# Designing a minibinder against a PqqD family protein

The target is a PqqD family protein from Actinomycetes, possibly a single domain of it. The binder is a 90-residue minibinder.

Target sequence: MSEEPTIRLRPGAVSWREAEGEVIALDLGTSDYLGVNATGAALWTRIAEGSTEAELVGVLQAQFDVSADRAAADVAAFVGDLRTRGLLET

Starting design: SSEEAAEAREKVKEKLEKLKGHPKFKKLYEKLSAFLEAAEKEEEEEEEEEEEYEEDFEKFFKFKFFSPEKYAALLDILEELEKRIEADEQ

Folding the sequences together gives this model.
Amino acid sequence: MSEEPTIRLRPGAVSWREAEGEVIALDLGTSDYLGVNATGAALWTRIAEGSTEAELVGVLQAQFDVSADRAAADVAAFVGDLRTRGLLET
Amino acid sequence: SSEEAAEAREKVKEKLEKLKGHPKFKKLYEKLSAFLEAAEKEEEEEEEEEEEYEEDFEKFFKFKFFSPEKYAALLDILEELEKRIEADEQ
């Protein structure tokens, strides 16, 4: 019955590539580039496919040696940053 | 190697120069030109300043070093944008 919202990149908002486990992205509305390190790239690539916040926490815990509390805080901060930048579907 | 990175950086600069005539790329040109100049200086100054991390700021974004692979990814993004602009102008 859980209907967690899907977090997804807004179509046309960004052009990006994965390189060496990191992400290089260009915000097409502002012309800002974003360098995203390995931790952020793990989240970014799942958000590009569409993901829930719970799934993103699981991604960090599966790939890195972090506690659940730290992973949840990191996900919230990353998603919040993307939302503030206007890069997510609303 | 540093030689490979310098060569890859020059390819990005060449592509960026081709794009600077488009009003849509004005801001992008300014921002990426400044970034590439900073990256070139860092490589010439021997890159000895990587010990100054802001612990929490390194979680998700901004990485200091560019590799040939990251420059190639940026070039791919610029080529994609060039094609989109040309298609819109048709």
């Amino acid at each position: 019955m859980s209907e967690e919202p899907t977090i997804r990149l807004r179509p046309g908002a960004v052009s990006w590539r994965e390189a060496e486990g990191e992400v290089i992205a260009l915000d097409l509305g502002t012309s800002d580039y974003l360098g995203v390190n390995a931790t952020g790239a793990a989240l970014w690539t799942r958000i590009a496919e569409g993901s829930t916040e719970a799934e993103l926490v699981g991604v960090l815990q599966a790939q890195f040696d972090v506690s659940a509390d730290r992973a949840a805080a990191d996900v919230a901060a990353f998603v919040g940053d993307l939302r503030t930048r206007g890069l997510l579907e609303t | 190697s540093s030689e490979e990175a310098a060569e890859a950086r020059e390819k990005v600069k060449e592509k960026l120069e081709k794009l600077k005539g488009h009003p849509k790329f004005k801001k992008l040109y300014e921002k990426l030109s400044a970034f590439l100049e900073a990256a070139e200086k860092e490589e010439e100054e021997e890159e000895e300043e990587e010990e100054e991390y802001e612990e929490d700021f390194e979680k998700f974004f901004k990485f200091k070093f560019f590799s040939p692979e990251k420059y190639a990814a940026l070039l791919d993004i610029l080529e994609e944008l060039e094609k989109r602009i040309e298609a819109d102008e048709q």

The target's site spans strand residues from S15 to V36, loop residues such as E20 and N37, and helical residues including T39, G40, D74 and F78. All structures and effects on binding here are computed from a model's view of the interface, not measured.

Each step makes substitutions in the working design, the best binder so far, and they are kept only if they improve it.

## Step 1

Q: What happens with F61L in the binder's loop and E69Y in its helix 3?

A: The design is predicted to bind worse. Binder F61 only grazes the target's G35–N37 and D81, while leucine settles against target V36. Y69 still lies against target E20, without the old like-charge pairing. These contacts do not explain the decline.

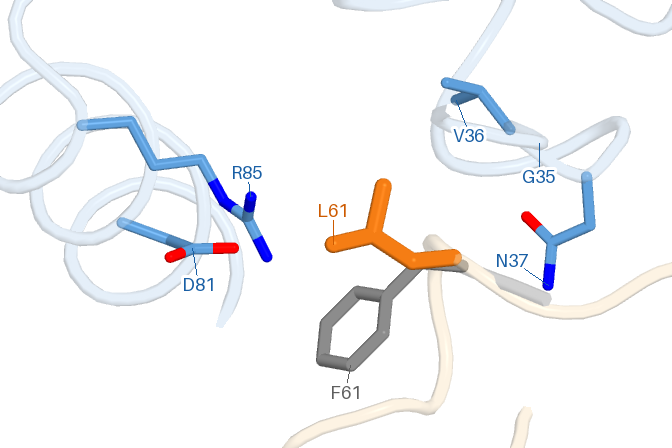
F61L near target G35, V36, N37 and D81, with the old side chain gray, the new one orange and the target's residues blue. Here and below, any dashes link polar atoms that lie close in one sampled model; the text follows the consensus of the predictions, so the two can differ.

## Step 2

Q: How does the binder fare with F35G in helix 2 and F63W in the loop?

A: Predicted affinity decreases. W63 reaches the target's E22–I24, G35 and V36 and forms hydrogen bonds, where phenylalanine had no lasting contact. However, glycine nearly abandons target Y33, and binder K70 stops resting against target E22 and I24. Those losses may outweigh the gains.

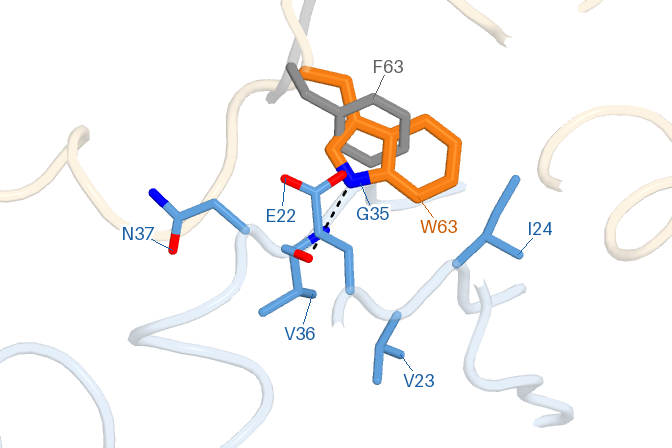
F63W beside target E22, I24, G35 and V36.

## Step 3

Q: What if serine goes in twice, as F60S in the loop and K70S in helix 3?

A: The pair is expected to hurt. S60 keeps the backbone hydrogen bond to target N37 and touches F78, but no longer covers the target's T39, G40 and D74. S70 loses the salt bridge to target E22. Serine is probably too short for one or both roles.

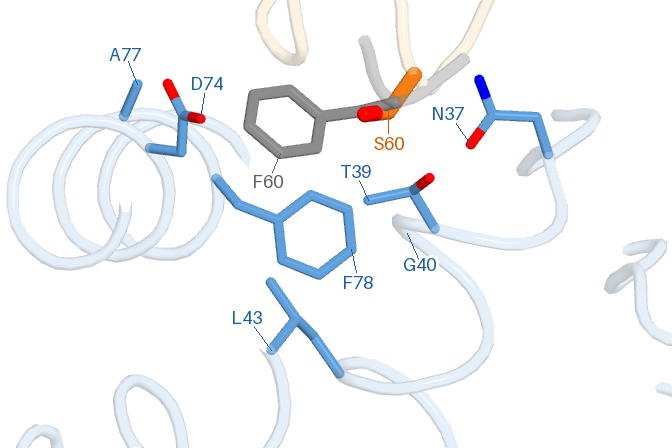
F60S among target N37, T39, G40, D74 and F78.

## Step 4

Q: What follows from L32Y in helix 2 and D76E in helix 3?

A: This variant ranks worse. Y32 makes fuller contact with target Y33 than leucine did, and the longer E76 forms a salt bridge with target R17. Both look useful, so the contacts leave the result unexplained.

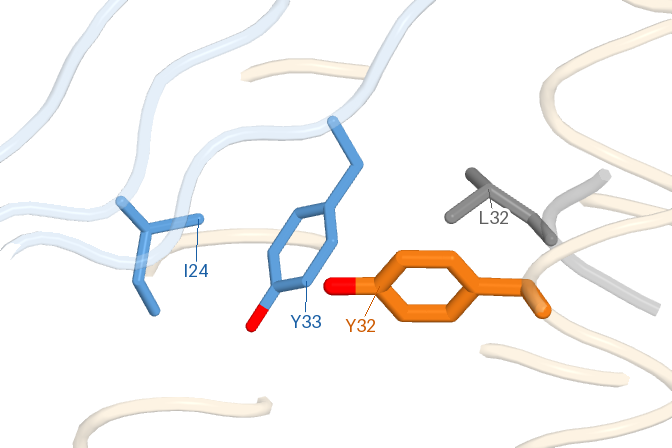
L32Y near target I24 and Y33.

## Step 5

Q: Do D56E in the loop and D76G in helix 3 change the prediction?

A: The ranking stays about level. Position 56 has no persistent target contact with either acid. Binder D76 only brushes target R17, and glycine hydrogen-bonds to it through the backbone, so the aspartate seems dispensable here.

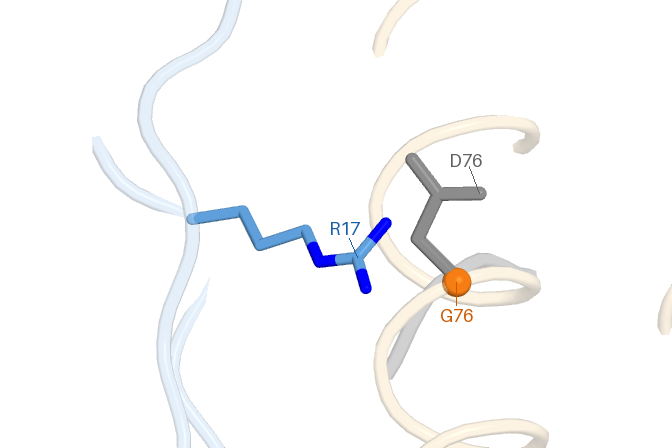
D76G next to target R17.

## Step 6

Q: What about L28A in helix 2 with F63K in the loop?

A: Predicted affinity is essentially unchanged. A28 gives up leucine's packing against target L26 and S31 but makes a backbone hydrogen bond to S31. Binder L32 now meets target L26, perhaps compensating. K63 merely skims target Y33.

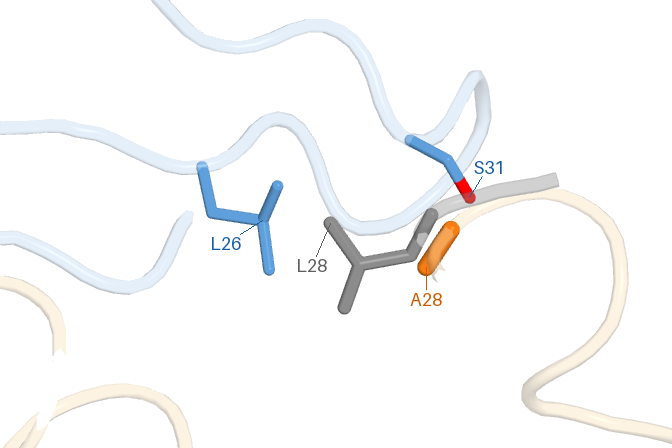
L28A beside target L26 and S31.

## Step 7

Q: Suppose two loop phenylalanines are replaced, through F57D and F63I?

A: The result is predicted to bind far better and becomes the working design. I63 nestles against target E22, G35 and V36, where F63 had no stable contact. Binder F61 also reaches target L82, and binder L74 meets target I24.

The compact, branched isoleucine may help seat the loop. Position 57 stays off the target, but swapping a greasy ring for a charge could also affect the loop's shape, so neither substitution takes sole credit.

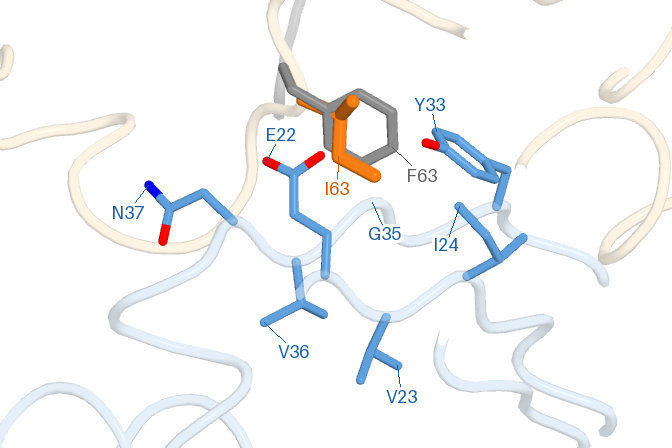
F63I near target E22, G35 and V36.

## Step 8

Q: What comes of reversing charges with K59D in the loop and E69K in helix 3?

A: The design ranks about the same. D59 loses the salt bridge to target D74 and the like-charge approach to target R70, while retaining its backbone hydrogen bond to target N37. K69 stays against target E20 without glutamate's repulsion. Gains and losses may cancel.

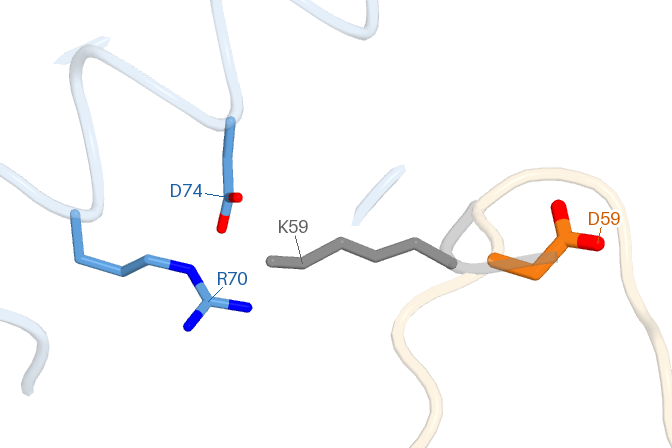
K59D near target R70 and D74.

## Step 9

Q: And K59Q in the loop, paired with L81I in helix 3?

A: Again, predicted affinity hardly moves. Q59 gives up the salt bridge to target D74 but keeps the backbone bond to target N37, and I81 touches target L28 as leucine did. A positive charge at binder position 59 appears optional.

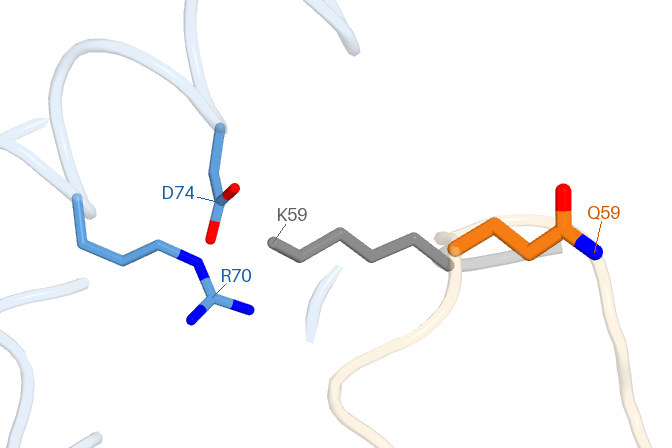
K59Q with target R70 and D74.

## Step 10

Q: How do K27E in helix 2 and D76E in helix 3 play out?

A: They are expected neither to help nor to hurt. E27 leans on target S31 just as lysine did, and E76 again bridges to target R17 without a net benefit. Since D76E is tolerated here, L32Y is the likelier culprit in step 4, although the working design has since changed.

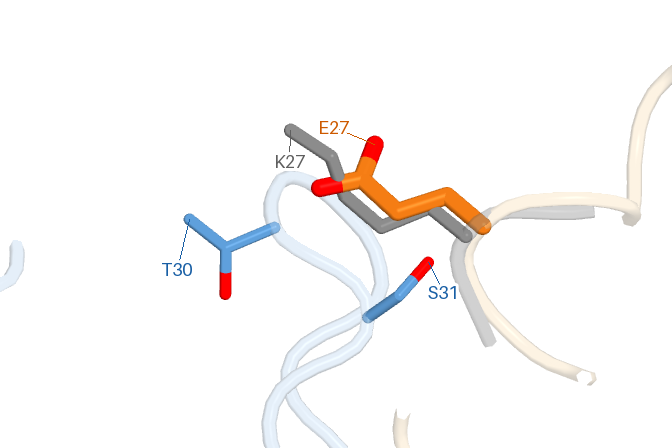
K27E beside target T30 and S31.

## Step 11

Q: What is the effect of F61H in the loop and L78F in helix 3?

A: The design is far less likely to bind, by the model. Binder F61 had been sitting against target V36, F78, D81 and L82. Histidine leaves the last three and hydrogen-bonds to the backbone of target G35 and N37, while binder F60 loses its backbone bond to N37.

The more polar ring seems to pull the loop out of register. Binder position 78 stays clear of the target, but its new bulk could disturb the binder's own fold.

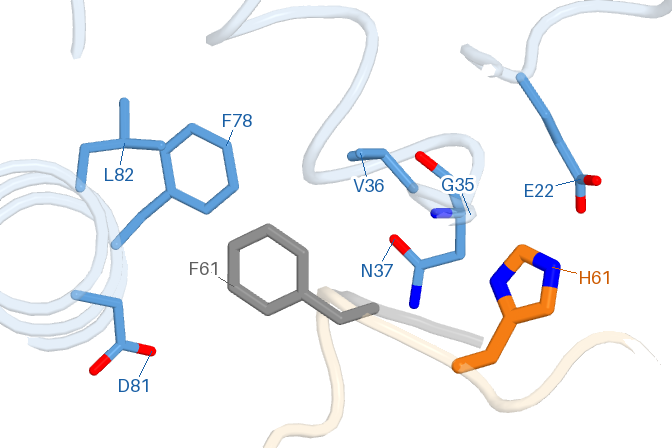
F61H among target G35, V36, N37, F78, D81 and L82.

## Step 12

Q: Where do L28A in helix 2 and I77M in helix 3 lead?

A: They lead to a worse ranking. M77 keeps isoleucine's contacts with the target's S15–R17, I24 and L26, and adds A25. A28 loses target L26, and binder K27, K31 and A73 also shed contacts. L28A was tolerated in step 6, which casts suspicion on the flexible methionine, though the background differs.

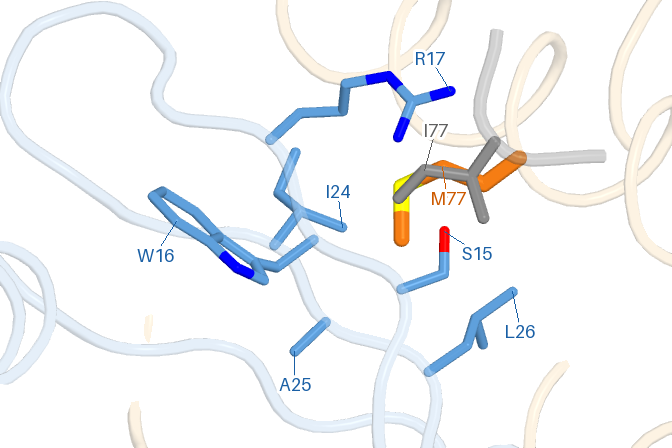
I77M against target S15, W16, R17, I24, A25 and L26.

## Step 13

Q: What do the neighboring loop substitutions K59L and F60R do?

A: Predicted affinity decreases sharply. L59 has no lasting hold on the target. R60 forms a salt bridge with target D74 but loses the packing against T39, G40 and F78, and neither residue still bonds to target N37. A charged group probably suits this largely nonpolar pocket poorly, though the leucine may contribute too.

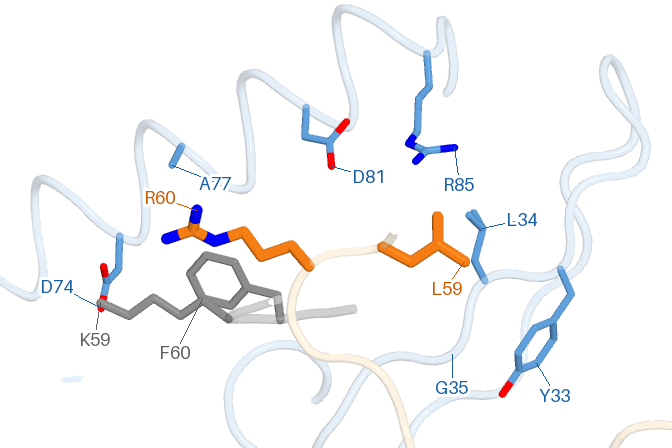
F60R and K59L near target G35, D74, A77 and D81.

## Step 14

Q: How does the model judge L28I in helix 2 with F66L in the loop?

A: It ranks them about even with the working design. I28 preserves the contacts with target L26 and S31. L66 only glances off target I24 and Y33, where phenylalanine sat firmly, suggesting that this ring is not essential.

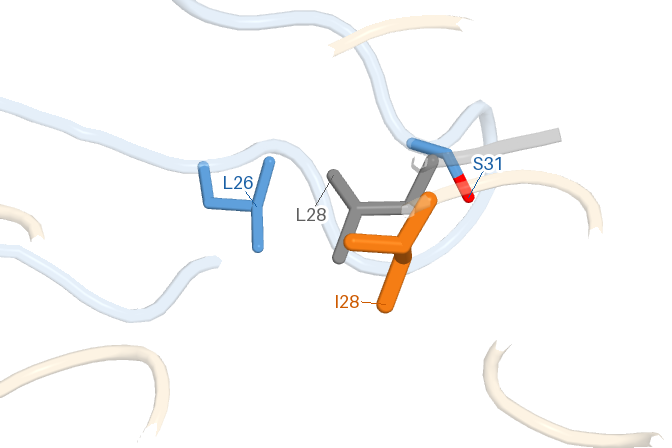
L28I next to target L26 and S31.

## Step 15

Q: What if the loop takes E54D and F60M?

A: Binding is predicted to be much the same. D54 loses only a faint contact with target N37. M60 retains the backbone bond to N37, covers target T39, G40, D74 and F78, and reaches L43. A sizeable nonpolar side chain seems sufficient here, even without a ring.

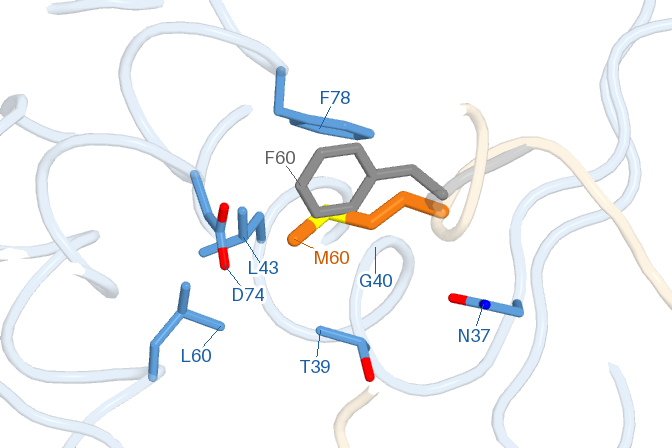
F60M among target N37, T39, G40, L43, D74 and F78.

## Step 16

Q: What results from K64Y and F66L, both in the loop?

A: The design is predicted to bind better and becomes the working design. Position 64 has no consistent target contact before or after, and L66 keeps target Y33 while releasing I24. Binder K27 and L28 gain hydrogen bonds to target G29 and S31, and binder F60 reaches target A77, although F61 and I63 lose some packing.

F66L brought no gain alongside L28I, so Y64 or the combination may act indirectly through the loop's shape.

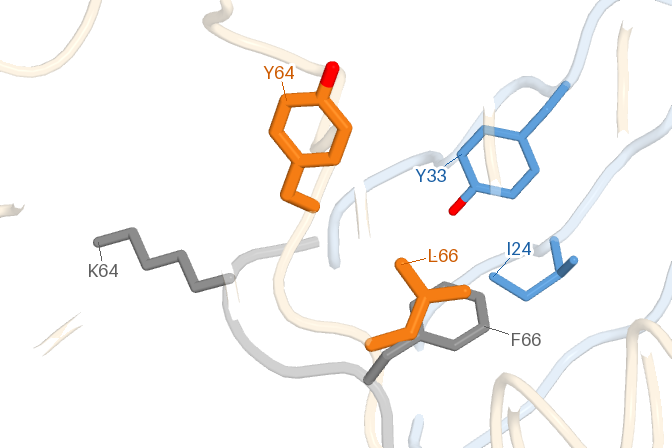
F66L and K64Y, with target I24 and Y33.

## Step 17

Q: How do F60Y in the loop and D76N in helix 3 turn out?

A: They are expected to hurt. Y60 keeps its backbone bond to target N37 and gains a hydrogen bond to the backbone of target D74, but leaves T39, G40 and A77. N76 loses the salt bridge that D76 now makes with target R17, which binder E80 picks up. The added hydroxyl may displace the ring, though neither substitution is isolated.

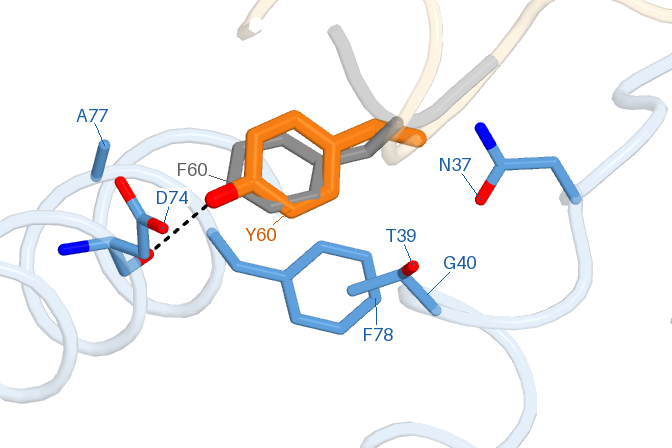
F60Y near target N37, T39, G40, D74, A77 and F78.

## What this target wants

The best design comes from step 16 and carries F57D, F63I, K64Y and F66L. It ranks far better than the start, with a confidently modelled interface.

Final design: SSEEAAEAREKVKEKLEKLKGHPKFKKLYEKLSAFLEAAEKEEEEEEEEEEEYEEDDEKFFKIYFLSPEKYAALLDILEELEKRIEADEQ

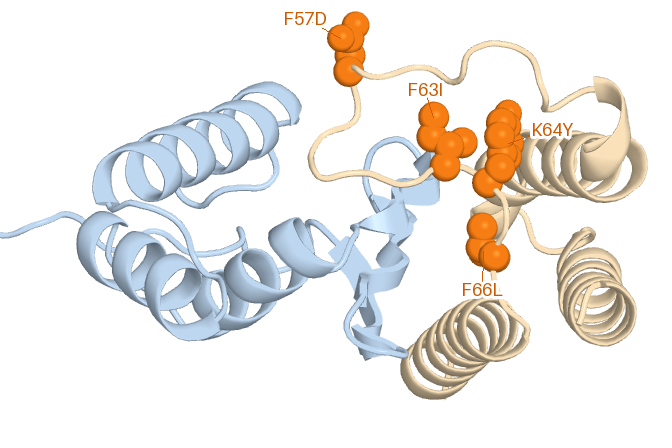
The final complex, with the target pale blue, the binder pale orange and side chains that differ from the start as orange spheres.

The predictions favor a binder loop whose backbone pairs with target G35 and N37. Position 60 suits a large nonpolar side chain, phenylalanine or methionine, against target T39, G40 and F78. Position 61 fares best as phenylalanine, beside target V36 and F78. The improved loop also carries D57, I63, Y64 and L66, whose individual contributions remain unresolved.

Along the target's strands, the favored design keeps binder I77 against W16, I24 and L26, and binder F35 against Y33. Binder K70 supplies a long, positive side chain for target E20 and E22. Charge appears more negotiable at binder positions 27, 59 and 69.

With the caveat that every substitution came paired with another, the predictions argue against small or polar residues at 60, leucine or histidine at 61, stripping the side chains at 35 or 70, tyrosine at 32 and methionine at 77. Above all, they discourage trading nonpolar packing in the loop for an extra hydrogen bond or salt bridge.